The chemical problem on this cyanobacterial anthranilate phosphoribosyltransferase target is to cover a hydrophobic patch on its helices while accommodating the arginines and amide side chains around it. Burying the patch is favorable, but polar groups stripped of water need new partners.

Target sequence: MHTQPQMHFTSLEQIIQRIFETRCITRLDQQQFMSMVRSAGAIAPQDQALINRVFDALRHGRLKVTD

Starting nanobody: QVQLQESGGGLVQAGGSLRLSCAASGGSLDIGIMAWFRQAPGKAREFAAGIFVATGGTDYEDSVKGRFTISRDNAKNTMYLQMNSLKPEDTAVYYCAAFIYHSDENLRRPYFKFYWGKGTQVTVSS

The two are predicted to dock like this:
């Protein structure tokens, strides 16, 4: 089994990397951000910073919303 | 200071409907996500529904899909939760939550902060 819990930890950074490389945020990406909201109040500062980058880009129209 | 105020809770019979409202106030607010959480007696607070403000995208906990609908009034900073086909298992305190963008006053870094309302009781009787 090569899919380890440790790779799950870096998946947020990989998702955000892809979003900015493609300049697109998908419906699946939005669902993944929502799943992190479920742990509200326990979000690590580094995760909060990554989320800030995505929302900042959305606010300024830098990301295309796709299905 | 950001304030979230829930309303619309109450007692309803199984199969009935309720509509919850959450009003966000505190000046000009850049809201990223609004969500409803619920906490049944003796249980942890759990996500029920959320809305991604910039896109209108929604997400629901499996147990409420098809019965609950989250929406937002674009003219107001108000979110709604329409709850249909209510079950006794839906009995809980429902909390509004908002993930709100803030600019650092000293031009350091913007950040999102998560805010909670005080909750509204929903009781579903058999």
């Amino acid at each position: 089994m090569h899919t380890q819990p440790q790779m799950h930890f870096t998946s947020l950074e990989q998702i955000i990397q892809r979003i900015f490389e493609t300049r697109c945020i998908t419906r699946l990406d939005q669902q993944q951000f929502m799943s992190m909201v479920r742990s509200a109040g326990a979000i690590a500062p580094q995760d909060q910073a990554l989320i800030n980058r995505v929302f900042d880009a959305l606010r300024h129209g830098r990301l295309k919303v796709t299905d | 200071q950001v304030q979230l105020q829930e309303s619309g809770g109450g007692l309803v019979q199984a199969g009935g409907s309720l509509r919850l409202s959450c009003a966000a106030s505190g000046g000009s607010l850049d809201i990223g996500i609004m969500a409803w959480f619920r906490q049944a007696p003796g249980k942890a607070r759990e996500f029920a529904a959320g809305i991604f403000v910039a896109t209108g995208g929604t997400d629901y906990e499996d147990s409420v899909k098809g019965r609950f609908t989250i929406s937002r009034d674009n003219a107001k900073n108000t979110m709604y939760l329409q709850m249909n086909s209510l079950k006794p298992e839906d009995t809980a305190v429902y909390y509004c939550a908002a993930f709100i963008y803030h600019s650092d006053e000293n031009l350091r870094r913007p950040y999102f902060k998560f805010y909670w309302g005080k909750g509204t009781q929903v009781t579903v009787s058999s």

Numbering runs sequentially along each chain, without an antibody scheme. Initially, binder Ile33 and Phe52 cover target Met34 and Phe55, while binder Asp30 and Glu61 form salt bridges with target Arg59 and Arg38, respectively.

All structures and outcomes here are computed, with binding predicted from a model's score for the interface. Each variant is built on the baseline, the best design so far, and its substitutions carry forward only if it becomes the new baseline.

## Variant 1

I51L/Y101I changes CDR2's Ile51, which grazes target Met34, and CDR3's Tyr101, which lies against target Arg59 and hydrogen-bonds to it. The variant is inferior by the score. No reliable pose emerges, so contacts cannot explain why.

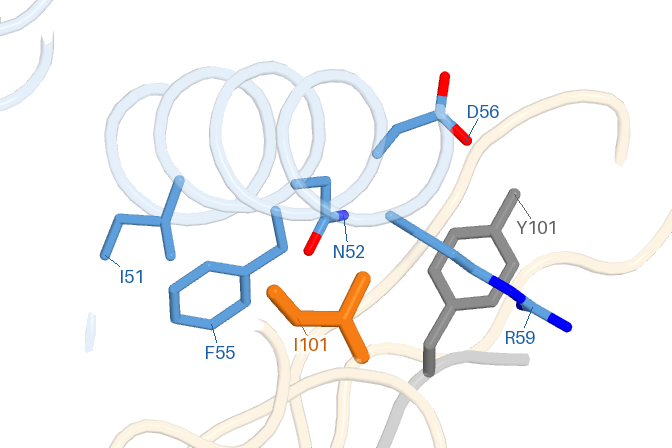
Y101I, with the old side chain gray, the new one orange, and target residues including Phe55 and Arg59 blue. The close-ups each come from a single predicted structure, whose polar contacts are dashed; the text counts only contacts that most of the models share.

## Variant 2

G57Y/I100V replaces a CDR2 glycine that just reaches target Gln30 and a CDR3 isoleucine with no stable contact. The pair is expected to enhance affinity greatly and becomes the baseline.

Tyr57 spreads across target Arg27, Gln30, Gln31 and Met34. Val100 still has no partner, so the added ring is the likelier cause, apparently outweighing lost hydrogen bonds to target Arg59 and Asn52.

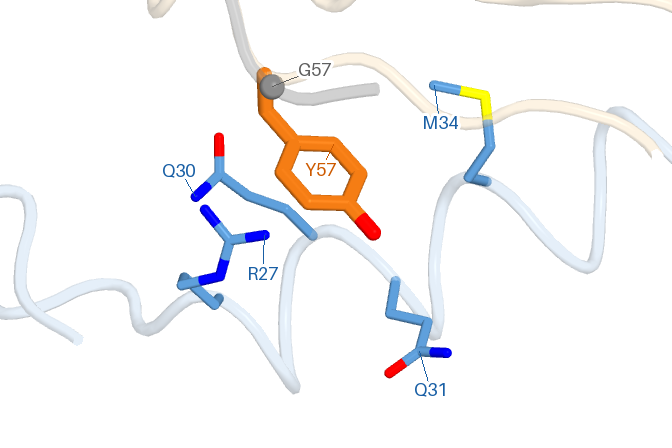
G57Y beside target Arg27, Gln30, Gln31 and Met34.

## Variant 3

G32Y/F99L alters CDR1's Gly32, at the edge of target Phe55, and CDR3's Phe99, against target Val37, Ile43 and Phe55. By the score, the result is inferior. Tyr32 reaches target Phe55 and Arg59, but Leu99 keeps only Ile43. Packing also thins elsewhere, which may contribute.

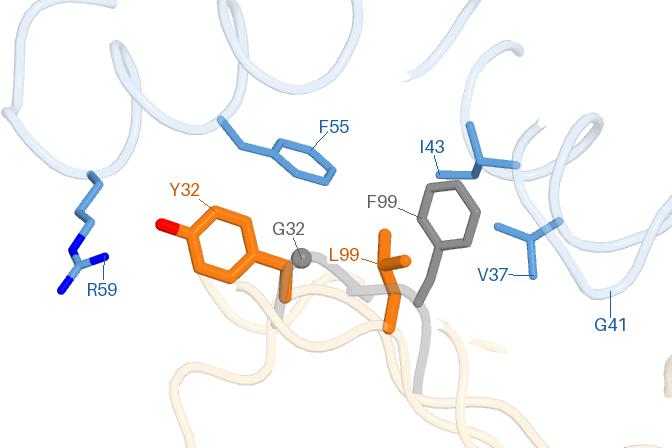
F99L and G32Y with target Val37, Ile43, Phe55 and Arg59.

## Variant 4

In T55H/F99D/F114L, CDR2's Thr55 starts out hydrogen-bonded to target Gln30, while CDR3's Phe99 and Phe114 share target Val37. A large reduction in affinity is expected, and the binder cannot be placed with confidence. Burying aspartate among hydrophobic residues is a plausible cause, though it is not tested alone.

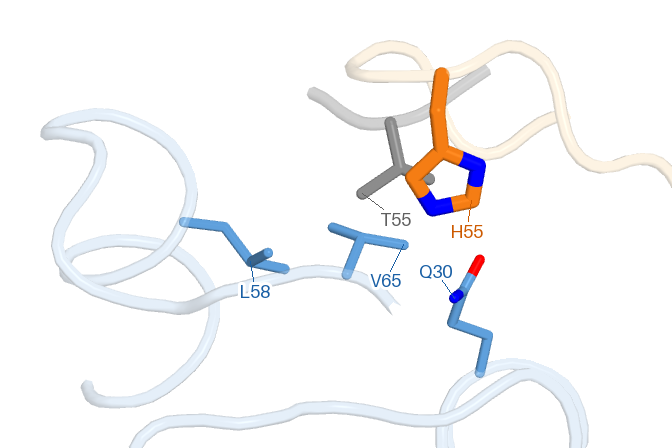
T55H near target Gln30, Leu58 and Val65.

## Variant 5

F52I/Y101L removes two rings: CDR2's Phe52 contacts target Gln30, Phe33, Met34, Phe55 and Leu58, and Tyr101 contacts target Asn52 and Phe55. This variant is superior by the score, and both substitutions carry forward.

Ile52 gives up Phe33 and Leu58, while Leu101 keeps the tyrosine's partners. Aliphatic side chains may fit more comfortably, but the contacts alone do not explain the gain.

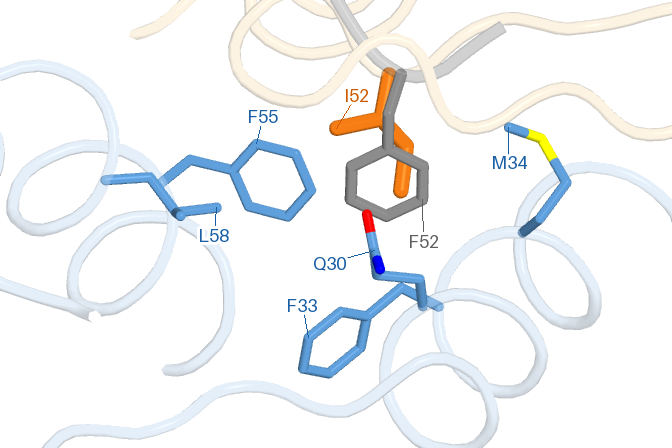
F52I among target Gln30, Phe33, Met34, Phe55 and Leu58.

## Variant 6

G32Y/R109K changes the glycine near target Phe55 and a CDR3 arginine without a steady partner. It is expected to reduce affinity. Tyr32 hydrogen-bonds to target Asn52 and meets Phe55, but binder Phe99 and Leu101 lose packing, suggesting that the ring displaces CDR3.

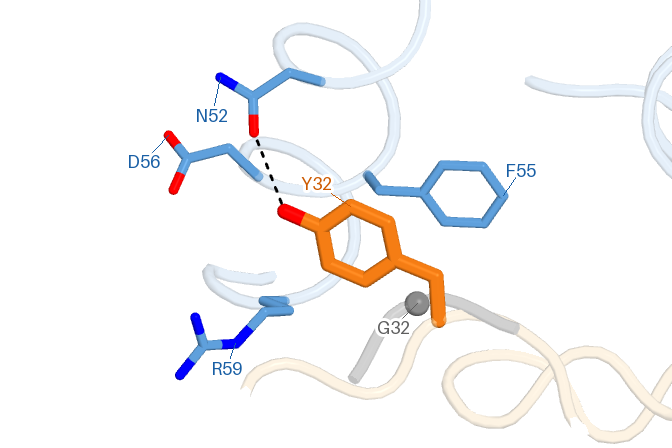
G32Y with target Asn52, Phe55, Asp56 and Arg59.

## Variant 7

P110Y/Y111F affects CDR3, where Pro110 rests on target Asn52 and Tyr111 skims Gln48, Ala49 and Asn52. The variant is far inferior by the score. Tyr110 makes a backbone hydrogen bond to target Asn52 and contacts Asp56, while Phe111 stays peripheral. Losing proline's rigidity may cost more than those contacts repay.

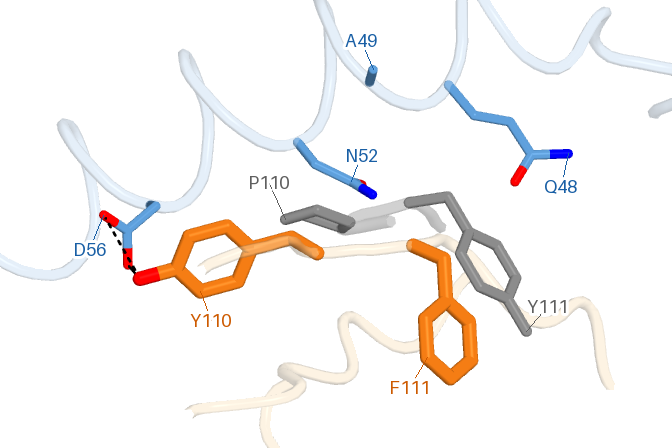
P110Y/Y111F beside target Gln48, Ala49, Asn52 and Asp56.

## Variant 8

Y57N/H102Y/F112I replaces the ring over target Gln30 and Gln31, a CDR3 histidine brushing target Asn52, and a CDR3 phenylalanine against target Ile51, Asn52 and Phe55. Expected affinity falls sharply, with no dependable pose. Removing two well-packed rings is a likely reason.

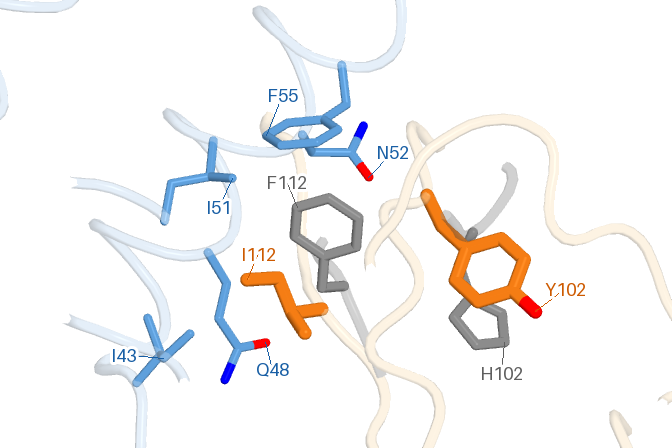
F112I and H102Y overlaid on the baseline pose, near target Ile51, Asn52 and Phe55.

## Variant 9

G50V/I51L/D59W changes CDR2 around target Met34, which Gly50 and Ile51 graze. Asp59 lies against it and forms a salt bridge with target Arg38. The combination is much inferior by the score and has no trustworthy pose. Crowding and the lost charge pair could both matter.

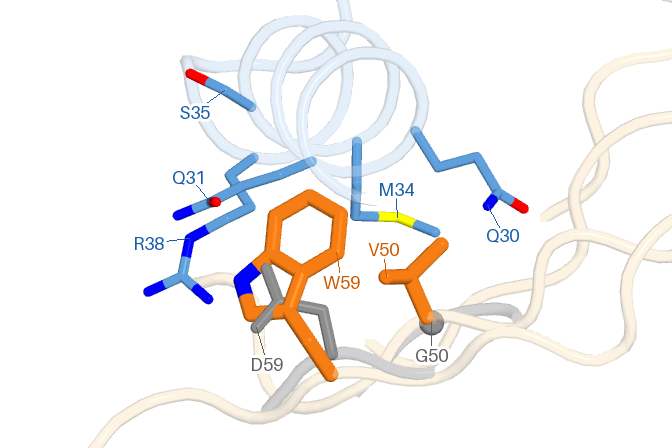
D59W and G50V overlaid on the baseline pose, near target Met34, Ser35 and Arg38.

## Variant 10

I52F/T55D/D59N alters Ile52 on the central patch, Thr55 against target Gln30, Leu58 and Val65, and Asp59 beside target Arg38. It is expected to reduce affinity substantially.

Phe52 regains target Phe33 and Leu58 but leaves Met34. Asp55 keeps the hydrogen bond to target Gln30 with less packing, and Asn59 offers Arg38 only a neutral hydrogen bond. Moving the negative charge from an arginine partner toward hydrophobic surface probably hurts.

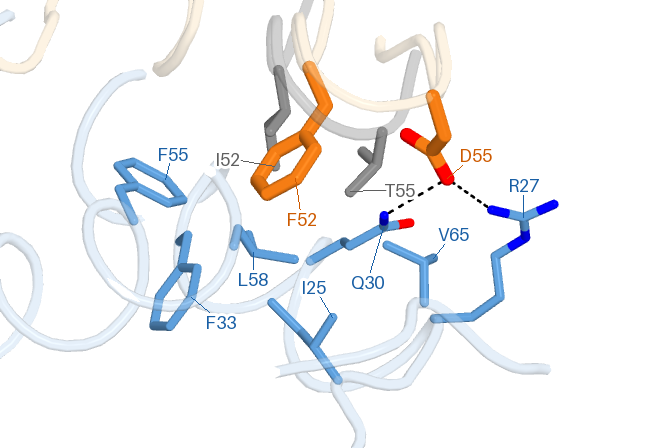
I52F/T55D with target Gln30, Phe33, Phe55, Leu58 and Val65.

## Variant 11

Y57F/L101G removes the hydroxyl from the ring over target Gln30, plus a leucine contacting target Asn52 and Phe55. Predicted affinity is essentially unchanged, so the baseline stays. Phe57 retains the tyrosine's partners, while Gly101 hardly reaches Asn52. Unless opposing effects cancel, neither the hydroxyl nor the leucine appears essential.

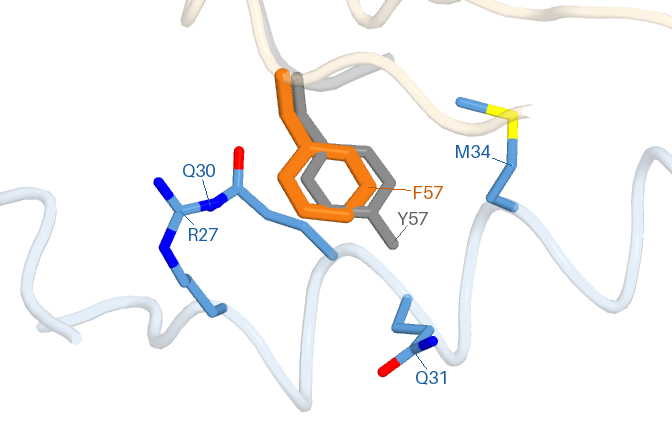
Y57F against target Arg27, Gln30, Gln31 and Met34.

## Variant 12

G32Y/Y57G adds a ring near target Phe55 and removes the one covering target Arg27, Gln30, Gln31 and Met34. By the score, this is far inferior. Tyr32 hydrogen-bonds to target Asn52, but Gly57 makes only glancing contact. Earlier G32Y variants suffer less, which points toward the missing Tyr57.

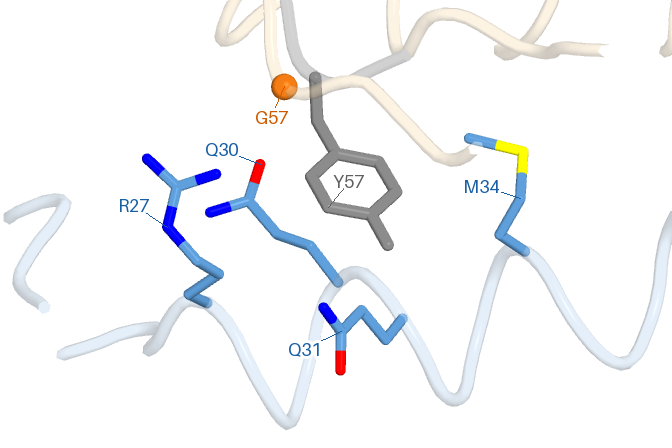
Y57G beside target Arg27, Gln30, Gln31 and Met34.

## Variant 13

I51V/Y57N/F112Y changes Ile51 near target Met34, Tyr57 along the same helix, and Phe112 against target Ile51, Asn52 and Phe55. A steep drop in affinity is expected. Val51 stays marginal, Asn57 keeps only target Gln30, and Tyr112 merely brushes target Gln48. Lost packing in both loops probably accounts for it.

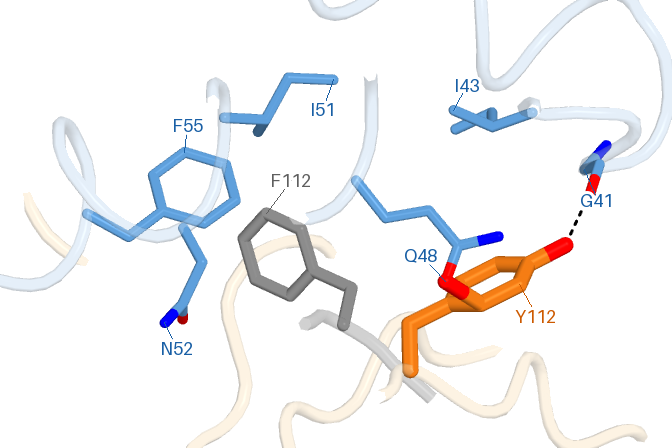
F112Y near target Gln48, Ile51, Asn52 and Phe55.

## Variant 14

I52V/Y111W shortens the isoleucine on target Gln30, Met34 and Phe55 and enlarges the tyrosine skimming target Asn52. It proves greatly inferior by the score. Both new residues make only faint contact, and binder Phe99 and Phe112 lose packing. Valine may be too short, or tryptophan may disturb CDR3.

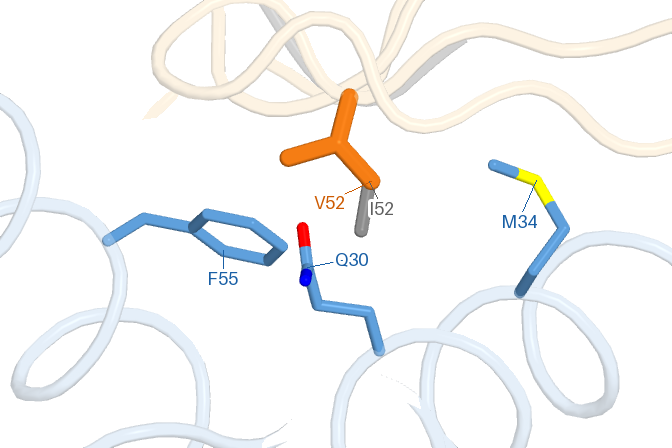
I52V with target Gln30, Met34 and Phe55.

## Variant 15

F99L/R109K/F112L changes Phe99 on target Val37, Gly41 and Ile43, the unpartnered Arg109, and Phe112 on target Ile51, Asn52 and Phe55. The set is expected to enhance affinity and becomes the baseline.

Leu112 sits against target Gln48, Ile51 and Asn52, with a backbone hydrogen bond to Gln48, and binder Tyr111 gains one to Asn52. Leu99 touches lightly and Lys109 remains free. Those two also appear in inferior variants, so better loop seating by Leu112 is a reasonable but unproven explanation.

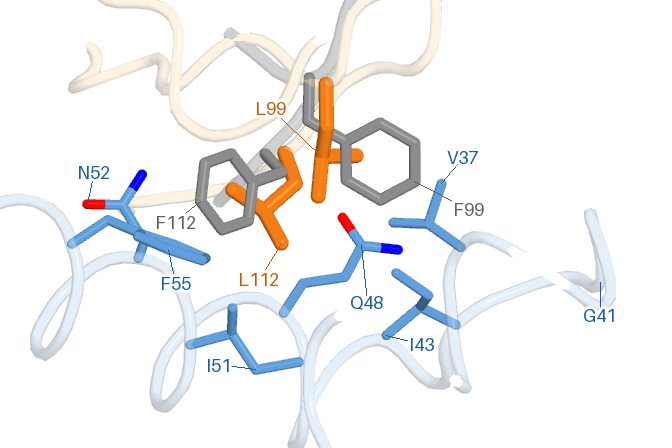
F112L and F99L among target Val37, Ile43, Gln48, Ile51 and Asn52.

## Variant 16

G32Y/Y57F/F114L alters Gly32 near target Phe55, Tyr57 over target Gln30, and Phe114 on target Val37. It is about level by the score, and the baseline stands. Tyr32 hydrogen-bonds to target Asn52, Phe57 preserves its packing, and Leu114 shifts to target Ala40. Lost backbone hydrogen bonds from binder Tyr60 and His102 may offset the gains.

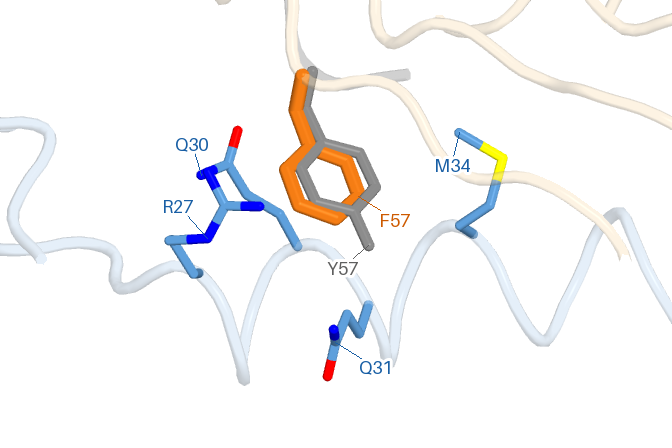
Y57F with target Arg27, Gln30, Gln31 and Met34.

## Variant 17

A54V/Y57F/L101Y changes CDR2's Ala54 on target Leu58, Tyr57 over target Gln30, and Leu101 on target Asn52, Phe55 and Asp56. Reduced affinity is expected. Val54 and Phe57 keep the same partners, but Tyr101 retains only Asn52. Packing slips elsewhere too, perhaps because the added bulk shifts the binder.

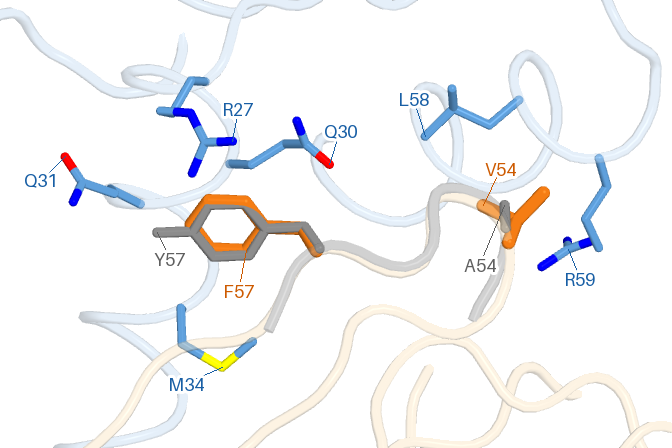
Y57F and A54V near target Gln30, Met34 and Leu58.

## Variant 18

I33Y/I51L replaces CDR1's Ile33, on target Met34, Val37 and Phe55, and Ile51, which grazes Met34. The pair is far inferior by the score. Leu51 stays marginal, while binder Tyr33 and Ile52 both lose target Phe55. Tyrosine may be too large for this central position.

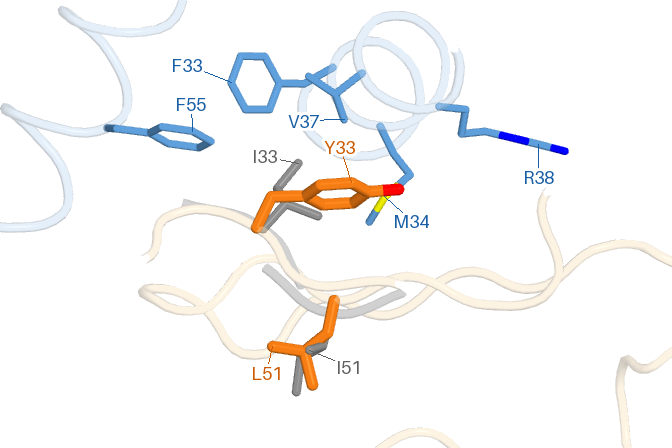
I33Y/I51L beside target Met34, Val37 and Phe55.

## Variant 19

G50D/T55Y/L112I changes Gly50 near target Met34, Thr55 at target Gln30, and Leu112 against target Gln48, Ile51 and Asn52. It is expected to reduce affinity severely, and no convincing pose is found. Earlier variants that enlarge position 50 or place a ring at 55 or isoleucine at 112 also lack one, so any of these could be responsible.

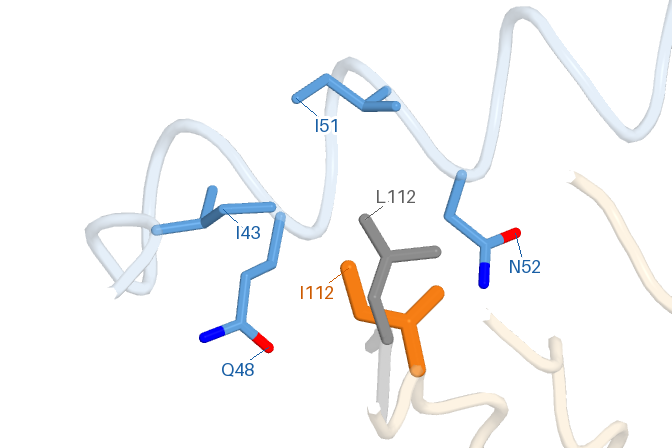
L112I overlaid on the baseline pose, with target Ile43, Gln48, Ile51 and Asn52.

## The resulting design

The best design carries F52I/G57Y/F99L/I100V/Y101L/R109K/F112L, from variants 2, 5 and 15. It is far superior to the start by the score, with a confidently predicted interface.

Final sequence: QVQLQESGGGLVQAGGSLRLSCAASGGSLDIGIMAWFRQAPGKAREFAAGIIVATGYTDYEDSVKGRFTISRDNAKNTMYLQMNSLKPEDTAVYYCAALVLHSDENLRKPYLKFYWGKGTQVTVSS

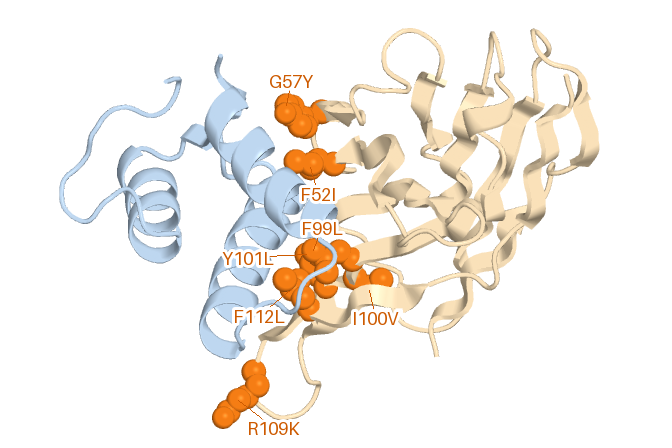
The final complex, with the target pale blue, the binder pale orange and substituted side chains as orange spheres.

## What this target wants

Because substitutions come in groups, individual preferences are inferences. The predictions most clearly favor an aromatic ring at binder position 57, tyrosine or phenylalanine, across target Arg27, Gln30, Gln31 and Met34. They also favor medium aliphatic side chains: binder Ile33 and Ile52 around target Phe55, and Leu112 beside target Ile51.

Around that core, the favored design pairs binder Asp30 with target Arg59, binder Asp59 and Glu61 with target Arg38, and binder Thr55 with target Gln30. CDR3 adds backbone hydrogen bonds to target Gln48 and Asn52.

On the binder, the predictions disfavor combinations that remove the ring at 57, enlarge Gly50 or Ile33, shorten Ile52, replace Thr55, Asp59 or Pro110, put aspartate at 99, or put isoleucine or tyrosine at 112.